The target was a NifU N-terminal domain-containing protein of the NIF FeS cluster assembly system, from the Patescibacteria group: MATLYPHPVMRHCRAPQNYGRLKHPGQTFRGRNYFCGDALEISVKFDRRQKITAIAWQGSGCALTQAAASIFSEMIKGKTLDQVRRMKSETLIKQLKIELSPVRRKCALLPLYTMKQEDPAAD

The starting design was a 79-residue minibinder: SEEEDDRELARLQELWRESEGDPALALRAIARARRFAAALRLPPPDRADPPPPEKYHSGLENLLGDIESFRGFALEEAQ

Co-folded model of the target and the binder:
Amino acid sequence: MATLYPHPVMRHCRAPQNYGRLKHPGQTFRGRNYFCGDALEISVKFDRRQKITAIAWQGSGCALTQAAASIFSEMIKGKTLDQVRRMKSETLIKQLKIELSPVRRKCALLPLYTMKQEDPAAD
Amino acid sequence: SEEEDDRELARLQELWRESEGDPALALRAIARARRFAAALRLPPPDRADPPPPEKYHSGLENLLGDIESFRGFALEEAQ
Repeated sequence: MATLYPHPVMRHCRAPQNYGRLKHPGQTFRGRNYFCGDALEISVKFDRRQKITAIAWQGSGCALTQAAASIFSEMIKGKTLDQVRRMKSETLIKQLKIELSPVRRKCALLPLYTMKQEDPAAD
Repeated sequence: SEEEDDRELARLQELWRESEGDPALALRAIARARRFAAALRLPPPDRADPPPPEKYHSGLENLLGDIESFRGFALEEAQ
């Protein structure tokens, strides 16, 4: 690789994927990280086979949380909610290509926990 | 220099610890942290409304975490 692309976190912070709001979502999920005040809203549309065909997200929070939301939104296109809810935390963490302290790990996992509707501290 | 940057980050982390329960100090430390990030050419995007004052302390914690991460990426890319 003669020229390295920016780190995935940097790239997704600068050019986030699927940022915004869907006009007519099929379902909307809201989550919060109460330790730092980060908040995330994820909206999705489904096809007749219950696969995610469109996704949009908005949120407040640190750059790590937003990069994770951007990456996560690309990972879940074409999946069902059941597939997303079975997704392992390490699958998302691995895509970030970054070493994370336990506290920062919770920030990065907010998108996944928002769609699982689980407490981030439970991970 | 890398030594000066390490000292500034350490100072910002100390300000973060001092700012617990002190939103005015936390807000000033946020502004200083943003200037530091800009000097390093590490501007994390700000896509959210500012947090309310009671969340300035935790917001500063995340901002410093972002600065540390982005600085690490930049240093690795320079090697």

The site combined helical target residues, including M10, C13, A63 and R104, with loop residues such as H7, F35, C36 and C62. The binder faced it with its third helix and a loop. All structures and binding outcomes here were predicted from modeled complexes, and none was measured. Each design was made from, and compared with, the best one so far, called the reference.

F73->Q changed a third-helix residue that lay against target H7, M10 and I98. There was reason to expect weaker binding, and F73 stayed. The variant could not be placed reliably on the target; a polar amide probably suited this largely nonpolar patch poorly.

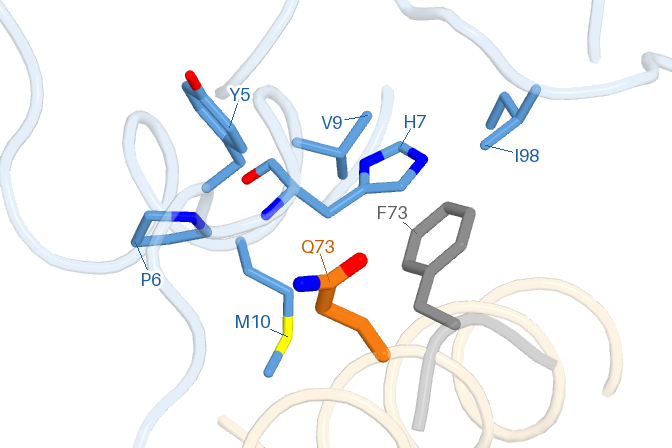
Binder F73->Q near target H7, M10 and I98, with the old side chain gray, the new one orange and target residues blue. Each close-up shows one of several predicted models, with close polar atoms joined by dashes; some don't hold up in repeat predictions, and the text doesn't count them.

F73->I replaced the same ring beside target H7, M10 and I98. Assessed against the target, the variant showed a predicted gain in affinity and became the reference. Isoleucine kept those partners, suggesting that a compact, branched hydrocarbon fitted them better than a flat ring.

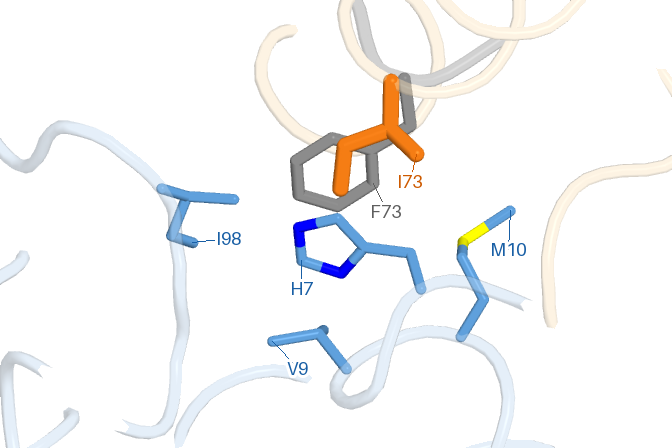
Binder F73->I with target H7, V9, M10 and I98.

F70->Y added a hydroxyl to the ring one helical turn earlier, which touched target V9, M10, C13 and A63. Relative to the reference, the modeled interaction was far weaker, and the change was dropped. No dependable pose emerged, but burying a hydroxyl without a hydrogen-bond partner was a plausible cost.

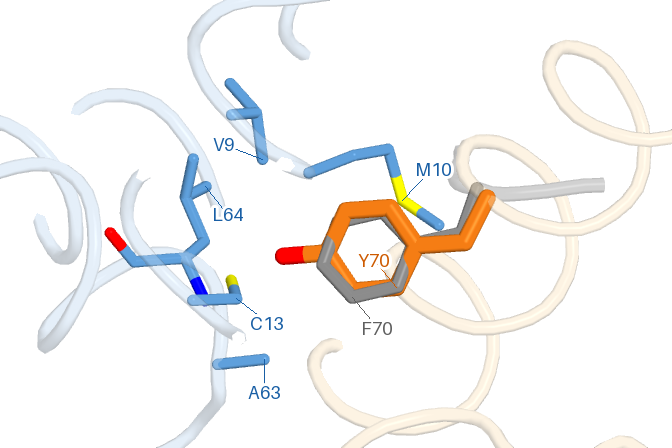
Binder F70->Y with target V9, M10, C13 and A63.

R47->T shortened a loop residue that rested on target P16. Binding was expected to be about as strong as before, so R47 stayed. Threonine hydrogen-bonded to the backbone of target G61 and touched target Q66, while binder P45 gained a backbone hydrogen bond with target A63. The new contacts may simply have offset the lost one.

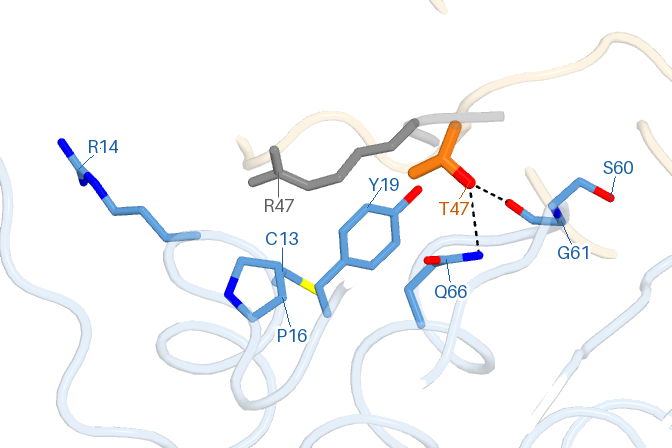
Binder R47->T with target P16, G61 and Q66.

D66->L removed a third-helix carboxylate that hydrogen-bonded to the target backbone at A63 and L64 and formed a salt bridge with target R104. For this variant, computed affinity was essentially unchanged, and D66 stayed. Leucine lay against target C62, L64 and R104, and the backbone bond between binder P45 and target A63 appeared again. Together these apparently compensated for the lost polar bonds.

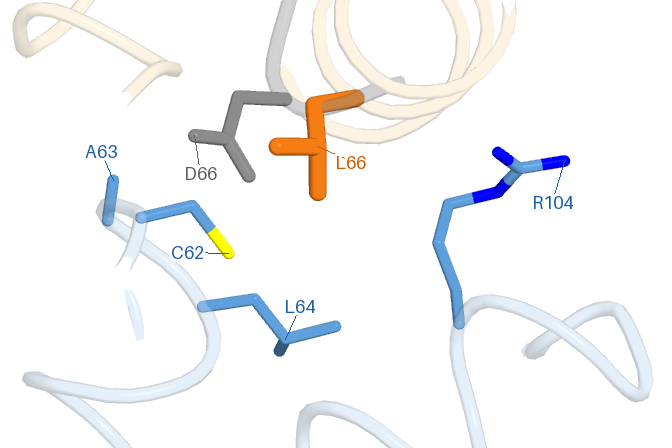
Binder D66->L with target C62, A63, L64 and R104.

I73->M exchanged the branched residue touching target H7, M10 and I98 for a longer, unbranched one. Compared with the reference, the predicted interaction was weaker, and I73 stayed. The pose was uncertain. Hydrophobicity alone seemed insufficient here, perhaps because flexible methionine cost more to hold in place.

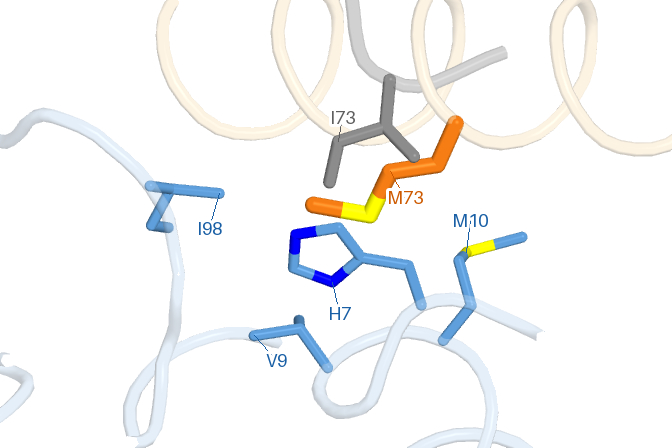
Binder I73->M with target H7, V9, M10 and I98.

E77->D shortened a residue near the end of the third helix that hydrogen-bonded to the backbone of target H7. There was reason to expect neither stronger nor weaker binding, and E77 stayed. Aspartate lost that bond but touched target T3, which may have made up the difference.

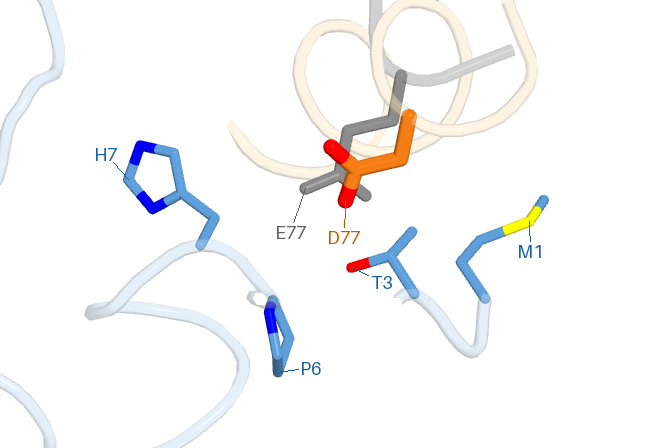
Binder E77->D with target T3, P6 and H7.

N62->I replaced a third-helix residue that touched target C36 and C62 and made a backbone hydrogen bond to target R104. The variant showed a large predicted gain in affinity and became the reference. Isoleucine nestled among target F35, C36, C62 and C107, and binder R47 gained a salt bridge with target D38. A hydrocarbon probably matched these aromatic and sulfur-bearing side chains better than an amide did.

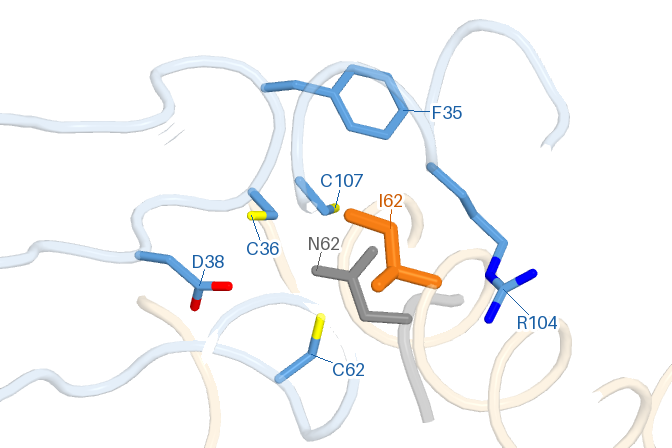
Binder N62->I with target F35, C36, C62 and C107.

K55->S trimmed a third-helix lysine that lay along target F35 and C36 and hydrogen-bonded to the backbone of target Y34. Relative to the reference, the computed interaction was far weaker, so K55 stayed. Serine only grazed target F35, and the binder shifted. Binder D49 gained a salt bridge with target R32, but binder P43 lost target M10 and binder I62 lost target F35. Lysine's reach probably helped anchor the whole pose.

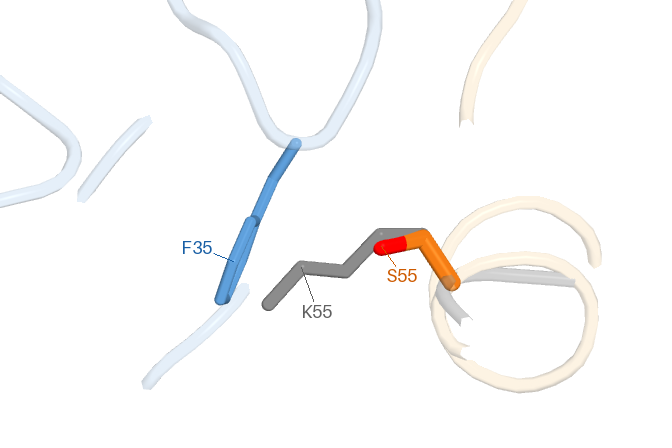
Binder K55->S with target F35, the old binder laid onto the new pose.

S58->G/G65->Y altered the third helix, where S58 touched target F35 and hydrogen-bonded to its backbone, and G65 made a backbone hydrogen bond to target R104. Much weaker binding was expected, and neither change was kept. The binder had no reliable placement. Tyrosine may have crowded the interface, or glycine may have sacrificed a bond and loosened the helix; their effects could not be separated.

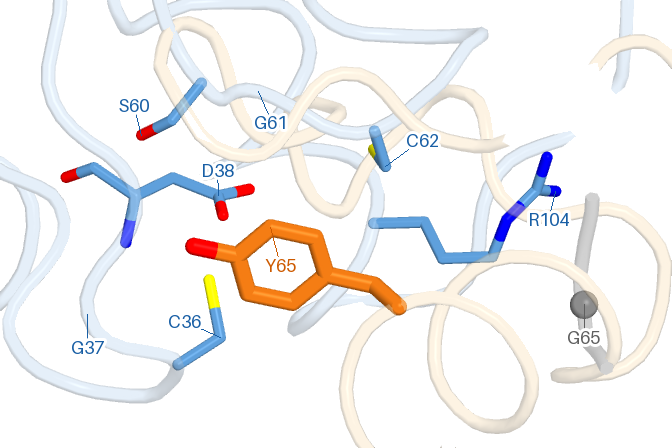
Binder G65->Y with target C36, D38, C62 and R104, the variant laid onto the earlier design's pose.

E77->I put a hydrocarbon in place of the carboxylate bonded to the backbone of target H7. Modeled against the target, the variant lost affinity and was set aside. Isoleucine made no lasting target contact, presumably because it had neither glutamate's reach nor its hydrogen-bonding tip.

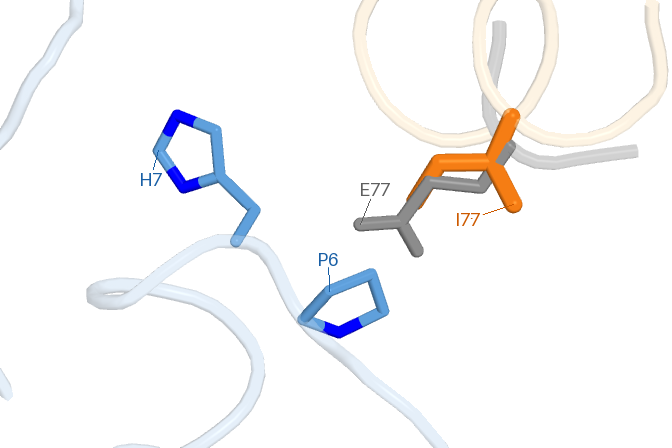
Binder E77->I with target P6 and H7.

D46->P changed a loop residue that only brushed target G61 and Q66. Next to the reference, the predicted interaction was about equally strong, and D46 stayed. Proline settled against target Q66 and binder A48 met target S60, while binder I62 lost target C36. These small shifts may have canceled out.

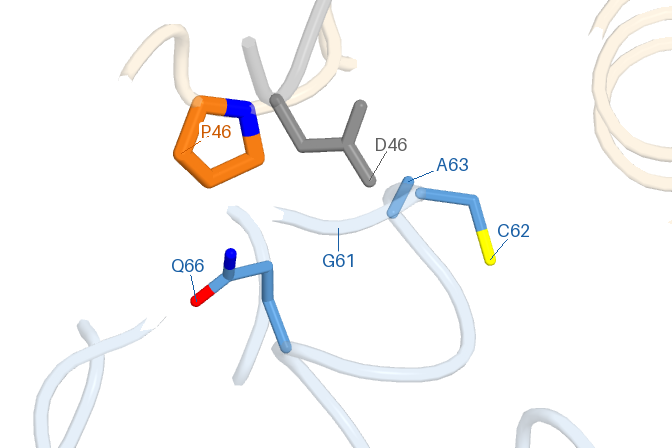
Binder D46->P with target G61, C62, A63 and Q66.

E77->D came up again, now in the reference carrying I62, where E77 still bonded to the backbone of target H7. This time there was reason to expect weaker binding, and E77 stayed. Aspartate held no steady contact, and binder K55 no longer lay against target F35. The shorter acid seemed unable to reach glutamate's partner and, in this background, found no substitute.

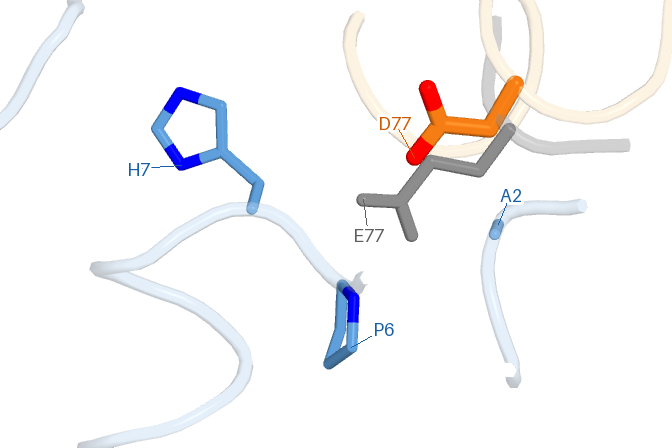
Binder E77->D with target A2, P6 and H7.

P44->I/F70->L changed both a loop proline with no lasting target contact and the ring touching target V9, M10, C13 and A63. The variant gained computed affinity and became the reference. I44 just skimmed target A63, and L70 retained only target M10. Binder P45 gained contact with target Q66 and binder D66 with target A63, while binder I62 lost target C36. Loop and helix may have seated more comfortably, but neither change could be credited alone.

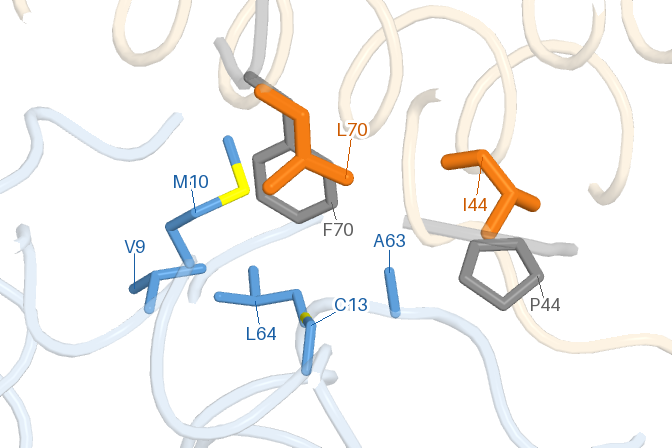
Binder P44->I/F70->L with target V9, M10, C13 and A63.

L70->M lengthened the residue resting on target M10. Relative to the reference, the modeled interaction was neither clearly stronger nor weaker, and L70 stayed. Methionine reached target C13 as well as M10, but binder D66 lost its bond to the backbone of target L64, possibly an even trade.

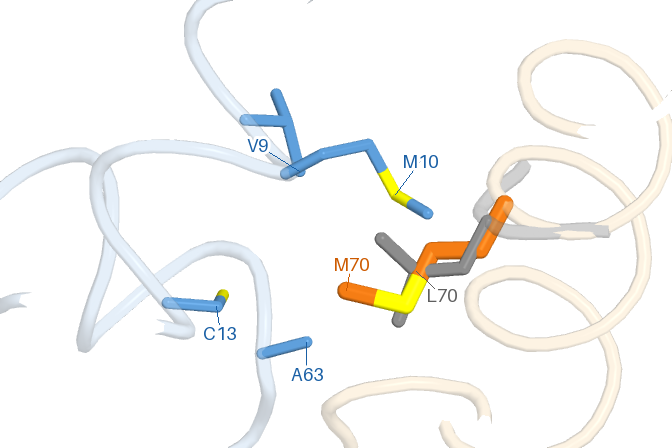
Binder L70->M with target V9, M10, C13 and A63.

L70->W put an indole ring in place of the leucine touching target M10. Binding was expected to be far weaker, and L70 stayed. Tryptophan met target A63 instead of M10, and binder D66 again lost its bond to target L64. Since methionine had tolerated that loss, excess bulk was the likelier cause.

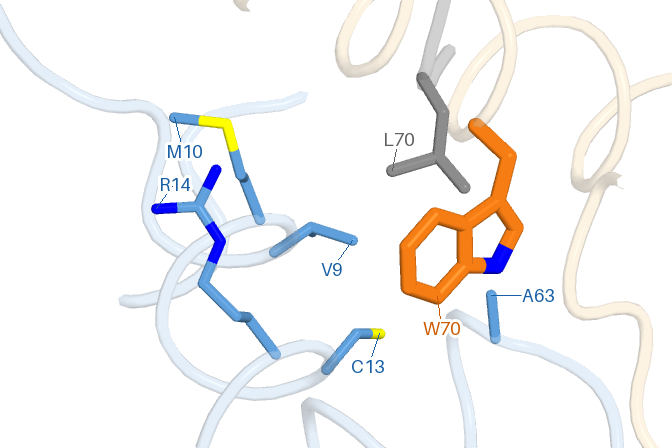
Binder L70->W with target M10, C13, R14 and A63.

The best design carried P44->I/N62->I/F70->L/F73->I, had a confidently modeled interface and was predicted to bind far more strongly than the start: SEEEDDRELARLQELWRESEGDPALALRAIARARRFAAALRLPIPDRADPPPPEKYHSGLEILLGDIESLRGIALEEAQ

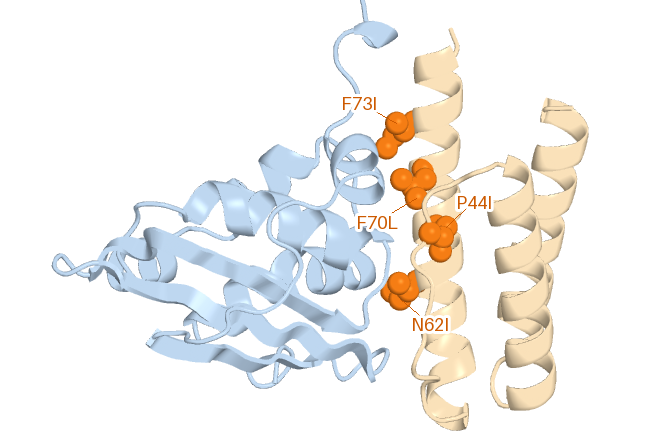
The whole final complex, with the target pale blue, the binder pale orange and the side chains of P44->I/N62->I/F70->L/F73->I as orange spheres.

Overall, the predictions favored medium-sized nonpolar side chains along the binder's third helix: isoleucine at 62 against target F35, C62 and C107, leucine or methionine at 70 against target M10 (both tried only alongside binder I44), and isoleucine at 73 against target H7 and M10. They also favored long polar residues flanking this core, with binder K55 and E77 reaching the target backbone at Y34 and H7.

Binder G65, D66 and S69 engaged target R104, although leucine served about as well at 66. In the binder's loop, P43 and P45 supplied nonpolar contact and R47 paired with target D38; the single changes tried at 46 and 47 made little difference. The predictions disfavored tyrosine or tryptophan at 70, glutamine or methionine at 73, serine at 55, the S58->G/G65->Y pair, and isoleucine at 77, where even aspartate was at best neutral.